User: The target is an IS116/IS110/IS902 family transposase from unclassified Candidatus Kentron, possibly a single domain of it.

Target sequence: MKVLPQWSSAPVVDSLIALRGIDKISAMVLLGELGDISRFDSPKQLMAYLGLTPSEHGSGKRRRQVAVTLTGNSRARRTLIESAWSYRFPARKTMHLKRKAADASEEAKAIAWTAQRRLCGRSYALMRVGKNSKLACVAIARELVGFVWDIVRQEMPKLAAN

Starting minibinder: MKEEIAKLAEEIWPEYEGGPVDEEKKEELKKWVKSEAPGLSLEESIDYFEGLLEEEEDNDKKIFYFLVAQGLSIILEEEEEQ

Predicted starting complex, target first:
Amino acid sequence: MKVLPQWSSAPVVDSLIALRGIDKISAMVLLGELGDISRFDSPKQLMAYLGLTPSEHGSGKRRRQVAVTLTGNSRARRTLIESAWSYRFPARKTMHLKRKAADASEEAKAIAWTAQRRLCGRSYALMRVGKNSKLACVAIARELVGFVWDIVRQEMPKLAAN
Amino acid sequence: MKEEIAKLAEEIWPEYEGGPVDEEKKEELKKWVKSEAPGLSLEESIDYFEGLLEEEEDNDKKIFYFLVAQGLSIILEEEEEQ
């Protein structure tokens, strides 16, 4: 039994919210729904669990659809899609983001800036070729999972070391 | 005119990945923006074009507003790091 005078994952939450589009509630939903992220060997496994992997291969479509509707991962997926809409605009270091990330680790802030450059640029590339905006948003959400993974993997061991 | 500015903004973007923005391109974009949105600071101008982008339905216009806002954001970031 661990003592929890504050939320024990609070430092991980503090770093996750460095990501544009992810507020404290979103970060808590993601951590709560994902549980022990170490059960995933790679960000691709996490993407698959969330039903965010691109699949045009139809041979397993009935099975894939059932798996998605029967899992508890829909809250995390919905949260990520909502967060992904913020990447429709150019990468930008605003005062709001700086204040939001005030307690984030320097490593998490670097990951979050990389995410903006990559995802905002990707969003532009999809817009330029005329991709449907909802489909583009799903594609961005898929990539955002990788950055969530990077931050959690960076920060979670620090809790164990204390 | 918009085509020229869009190309200018696109050129700023690749240079950003490789280092400092060409001063001539930076000043040319800022000059055009000042004529289109007079009286706004650089930060306010970025907000203005992002607002146009959000409300716009014409894909070509959305692309234009994105590129202008992106170029200004790169310029602002460079100026704030000095």

Expert: Every structure and binding outcome discussed here is computed rather than measured.

User: What does Glu43Trp/Lys62Val do to binding?

Expert: It is predicted to impair binding severely. The binder's Glu43, on helix 3, has a backbone hydrogen bond with the target's Arg92, and its Lys62, on helix 4, rests against the target's Met127. The mutant cannot be placed reliably, so neither mutation can be singled out.

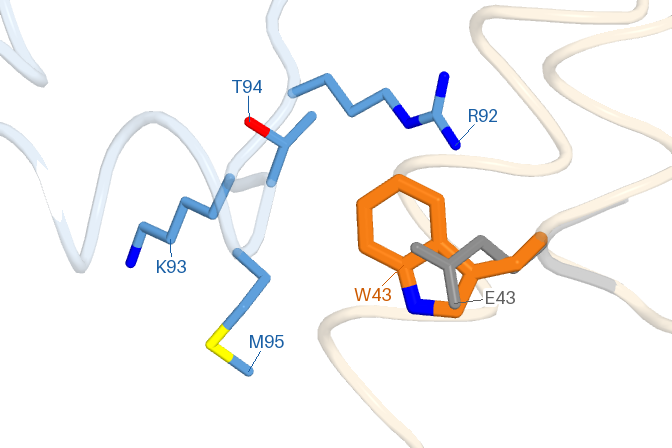
Glu43Trp overlaid on the earlier pose near target Arg92 and Lys93, with the old side chain gray, the new one orange and target residues blue. Dashes in these pictures mark polar contacts in a single prediction; the description keeps to bonds found in a majority of the models.

User: Would Glu50Trp/Phe66Ile make binding worse or better?

Expert: Much worse, by prediction. Glu50 forms a salt bridge with the target's Arg92 and touches its Phe89, while Phe66 nestles among target Phe89, Pro90, Tyr124 and Met127. No dependable pose emerges. Losing the charge pair, the aromatic ring or both could be responsible.

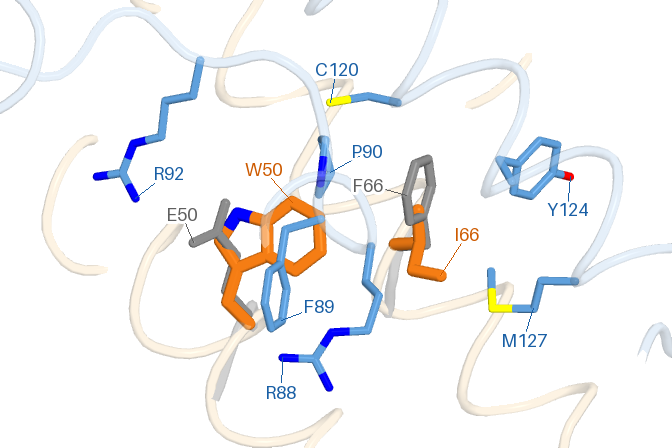
Glu50Trp/Phe66Ile overlaid on the earlier pose, with target Phe89, Pro90, Arg92, Tyr124 and Met127.

User: Say we introduce Asp47Tyr/Leu67Gln. Gain, loss or no real change?

Expert: A large predicted loss. Tyrosine cannot reproduce Asp47's salt bridge to target Arg92, and glutamine puts a polar group where Leu67 meets target Tyr124. Either might matter, but the mutant's placement is too uncertain to tell.

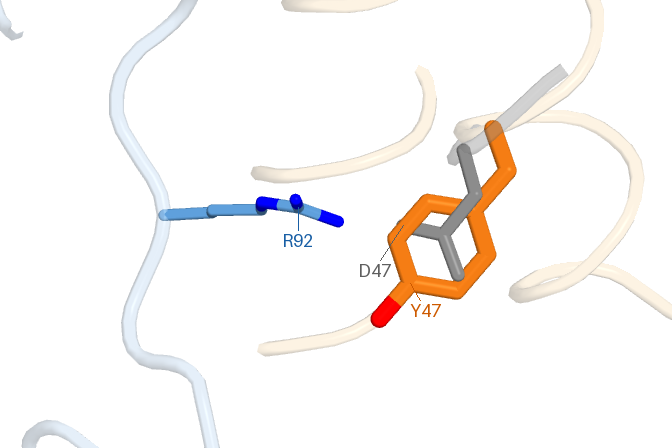
Asp47Tyr beside target Arg92.

User: What is the expected outcome of Glu77Tyr?

Expert: Binding is likely much weaker than in the starting design, still the current lead. Glu77, on helix 4, lies against target Lys93 and pairs with its charge. This mutation alone leaves the pose unresolved, suggesting that the site prefers an acid to a bulky neutral ring.

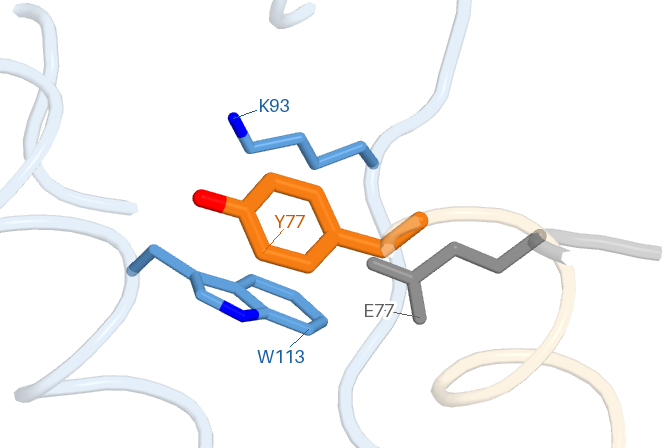
Glu77Tyr with target Lys93 and Trp113.

User: How does Asn59Arg/Ser73Ile affect binding?

Expert: It enhances predicted binding, and this mutant becomes the current lead. Ser73 only grazes the target's loop, whereas Ile73 packs against Pro90 and Arg92 there. Arg59 gives up Asn59's hydrogen bond to the backbone of target Met127 and just brushes Met127 through Gly130. Binder Glu77 trades its salt bridge with target Lys93 for a backbone hydrogen bond. The added nonpolar packing is a plausible cause, though neither mutation is isolated.

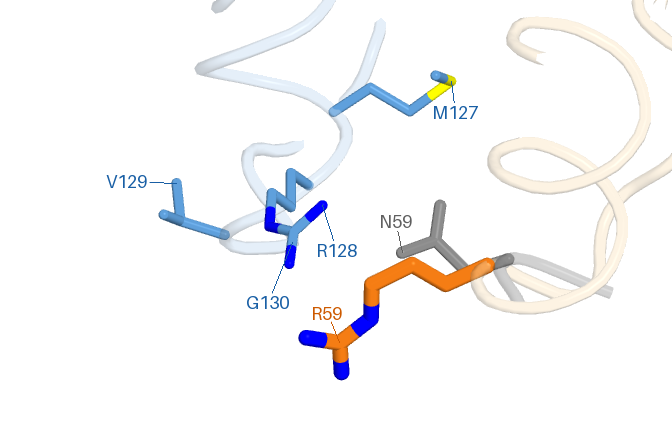
Asn59Arg beside target Met127, Arg128, Val129 and Gly130.

User: Would Glu43Met/Ile63Phe make this lead worse or better?

Expert: Far worse, in the model. Glu43 now hardly reaches target Arg92, while Ile63 sits against target Tyr124 and Arg128. A phenyl ring might crowd that spot, but with two mutations and no trustworthy pose, this is conjecture.

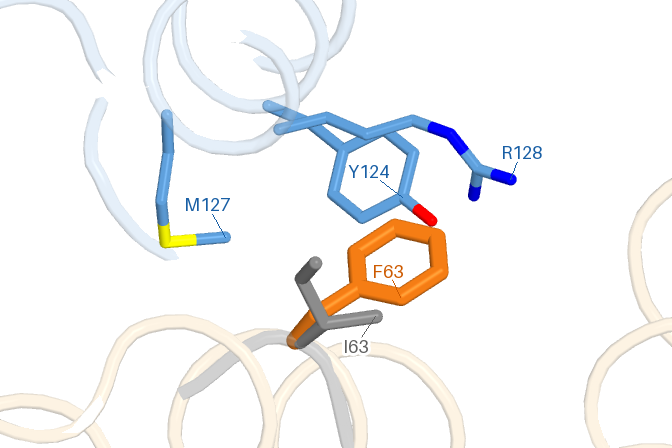
Ile63Phe overlaid on the earlier pose, with target Tyr124, Met127 and Arg128.

User: Gain, loss or no real change with Glu54Lys/Leu67Ala?

Expert: A predicted gain, so both carry forward into the current lead. Lys54 loses Glu54's salt bridge to target Arg88 but still touches target Phe89, and Ala67 keeps the contact with target Tyr124. Binder Glu10 gains packing and a hydrogen bond with Tyr124, and Ile63 regains contact with target Met127, though Glu50 leaves Phe89. The smaller alanine may let Tyr124 settle closer, but the credit belongs to the pair.

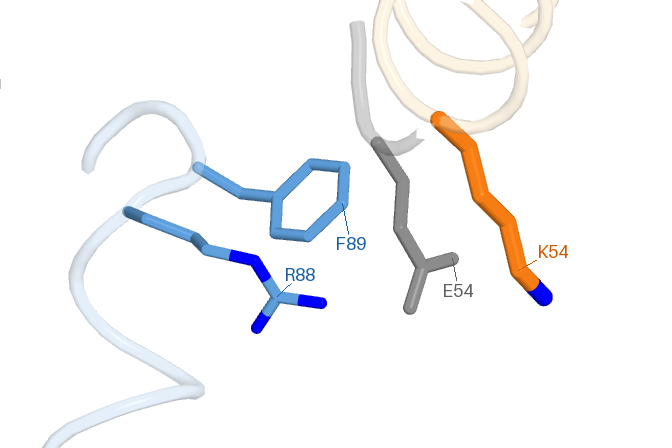
Glu54Lys with target Arg88 and Phe89.

User: How should Phe64Ile/Phe66Trp compare with the current lead?

Expert: Binding is likely impaired. Position 64 has no lasting target contact with either side chain. Phe66 fills a site lined by target Arg88, Phe89, Pro90, Cys120, Tyr124 and Met127. Trp66 hydrogen bonds to Arg88's backbone but loses Met127, as does binder Ile63. The larger ring may fit less well, although position 64 could affect the binder's fold.

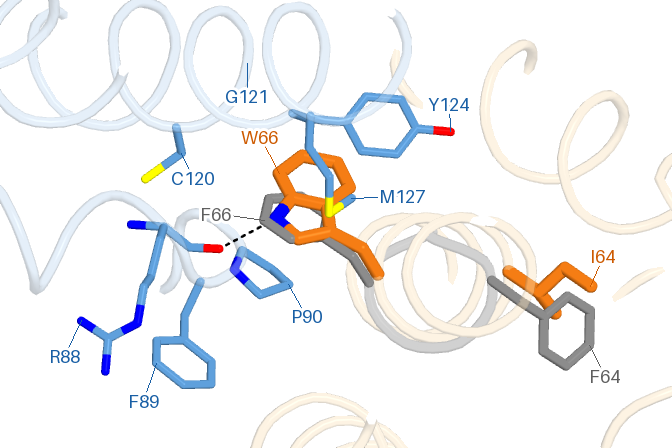
Phe64Ile/Phe66Trp with target Arg88, Phe89, Pro90, Cys120, Tyr124 and Met127.

User: What does Ile63Met/Phe66Trp do to binding?

Expert: It sharply impairs modelled binding. Met63 retains isoleucine's target partners, Tyr124, Met127 and Arg128, but Trp66 loses Met127. Binder Arg59 leaves target Gly130, Ala67 leaves Tyr124, and Glu77 loses its hydrogen bond to Lys93, suggesting a disturbance along helix 4.

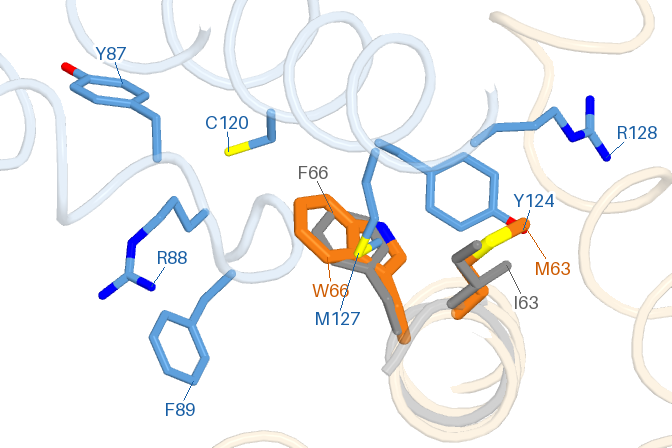
Ile63Met/Phe66Trp with target Arg88, Phe89, Tyr124, Met127 and Arg128.

User: Would Lys62Met/Phe66Trp be worse or better?

Expert: Worse, according to the prediction. Met62 touches target Met127 as lysine does. Trp66 hydrogen bonds to the backbone of target Arg88 but loses Cys120. Binder Gln70 also loses its packing and hydrogen bond with target Ala91, and Ala67 parts from target Tyr124.

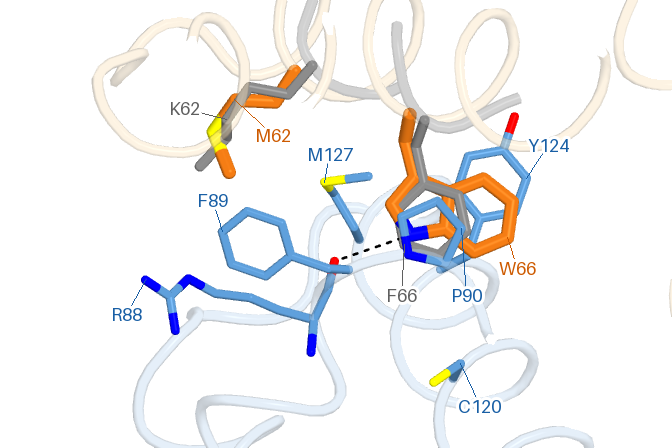
Lys62Met/Phe66Trp with target Arg88, Phe89, Cys120, Tyr124 and Met127.

User: Say we introduce Lys62Glu/Phe66Trp. Gain, loss or no real change?

Expert: A large computed loss. Glu62 still touches target Met127, and Trp66 keeps Phe66's partners, reaching Arg88 through a backbone hydrogen bond. Binder Arg59 gains hydrogen bonds to the backbone of target Gly130 and Lys131, yet Trp13 and Ala67 lose target Tyr124, and Gln70 no longer packs against Ala91. The new bonds apparently cannot offset the lost packing.

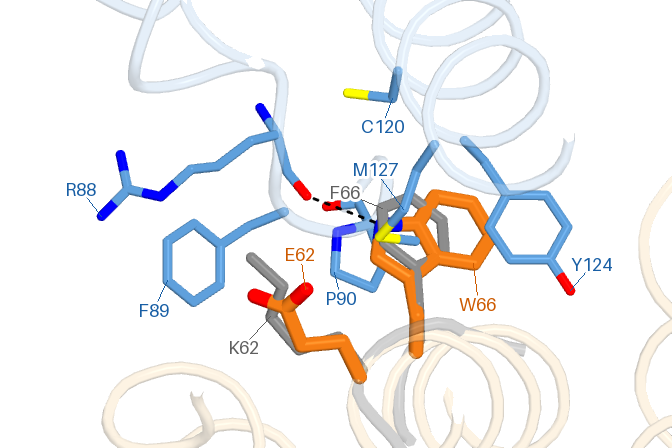
Lys62Glu/Phe66Trp with target Arg88, Phe89, Pro90, Tyr124 and Met127.

User: What is expected from Lys62Met alone?

Expert: Binding is likely improved, making this the current lead. Both side chains lie against target Met127, so the contacts alone do not explain the gain. A flexible, uncharged methionine may better suit that nonpolar neighbor. Since Lys62Met helps by itself, the predicted loss with Lys62Met/Phe66Trp points to the tryptophan.

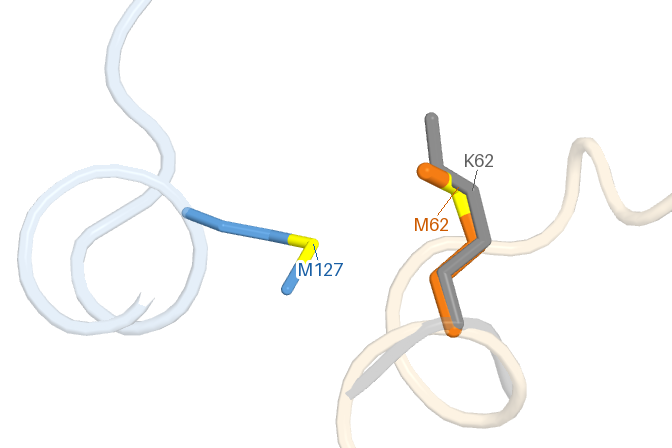
Lys62Met beside target Met127.

User: With Met62 in place, what does Ile63Met/Phe66Trp do?

Expert: It greatly impairs predicted binding. Met63 keeps the same partners, while Trp66 hydrogen bonds to target Arg88's backbone and loses Met127. Binder Glu17 loses its salt bridge to target Arg117, Ala67 leaves Tyr124, and Glu77 stops packing against Lys93. Met62 does not rescue this combination.

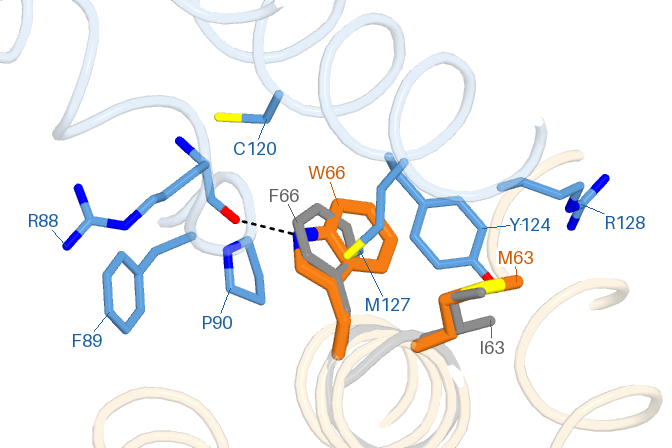
Ile63Met/Phe66Trp with target Arg88, Cys120, Tyr124, Met127 and Arg128.

User: Would Ser35Lys/Phe66Trp make binding worse or better?

Expert: Much worse, as modelled. Position 35, on helix 2, makes no persistent target contact either way. Trp66 again bonds to target Arg88's backbone and loses Cys120. Binder Tyr16 leaves target Trp113, Ala67 leaves Tyr124, and Gln70 loses its hydrogen bond to Ala91. Tryptophan's bulk probably unsettles neighboring contacts, though Lys35 may contribute indirectly.

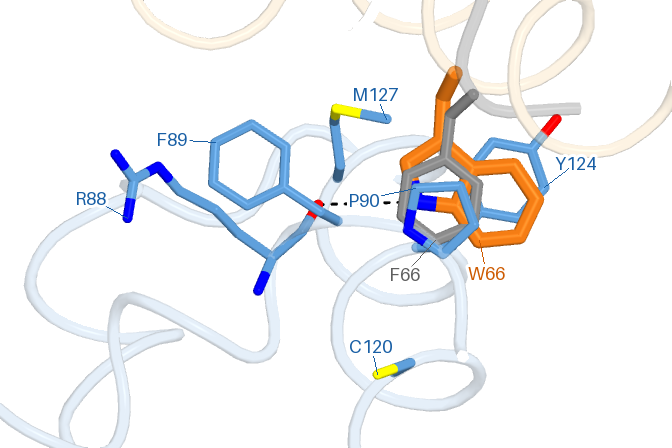
Phe66Trp with target Arg88, Phe89, Pro90, Cys120, Tyr124 and Met127.

User: Gain, loss or no real change with Leu53Ile/Ile73Val?

Expert: A large predicted loss. Ile53 touches target Phe89 as leucine does, but the shorter Val73 keeps only target Arg92 and loses Pro90. On helix 1, Tyr16 and Glu17 lose their hold on target Arg117, and Tyr16 also leaves Trp113. Reduced reach at 73 or isoleucine's branching at 53 could shift the binder.

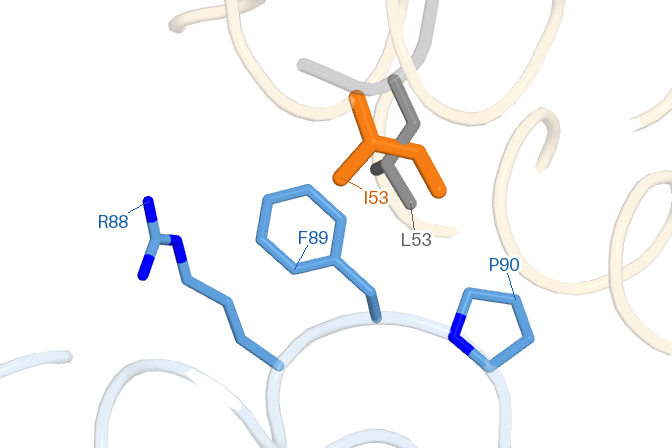
Leu53Ile with target Arg88, Phe89 and Pro90.

User: Which design is best overall?

Expert: The one carrying Glu54Lys/Asn59Arg/Lys62Met/Leu67Ala/Ser73Ile. It is predicted to bind far better than the start, with a confidently modelled interface.

Final sequence: MKEEIAKLAEEIWPEYEGGPVDEEKKEELKKWVKSEAPGLSLEESIDYFEGLLKEEEDRDKMIFYFAVAQGLIIILEEEEEQ

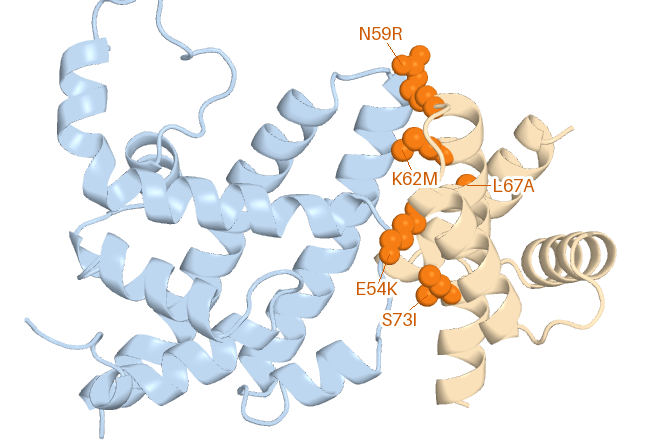
The final complex, with the target pale blue, the binder pale orange and side chains that differ from the start as orange spheres.

User: What does this target want from a binder?

Expert: The predictions favor a nonpolar face on helix 4, centered on Phe66 between the target's Phe89–Pro90 loop and its Tyr124–Met127 helix. Around it, they favor methionine at 62 against target Met127, isoleucine at 63 against Tyr124, Met127 and Arg128, and isoleucine at 73 against Pro90 and Arg92. Small Ala67, Lys54 and Arg59 are supported only as members of paired mutations.

Acids line the rim in the best model: binder Asp47 and Glu50 meet target Arg92, Glu10 meets Arg128, Glu17 meets Arg117, and Glu77 and Glu81 meet Lys93. Binder Leu53 covers target Phe89, Trp13 and Tyr16 contact Tyr124 and Trp113 respectively, and Gln70 bonds to Ala91's backbone.

The predictions argue most clearly against tyrosine at 77 and tryptophan at 66, even when that tryptophan adds a hydrogen bond. Replacing Ile63, shortening Ile73 or putting aromatics at 47 or 50 also looks risky, though each appears only alongside another mutation.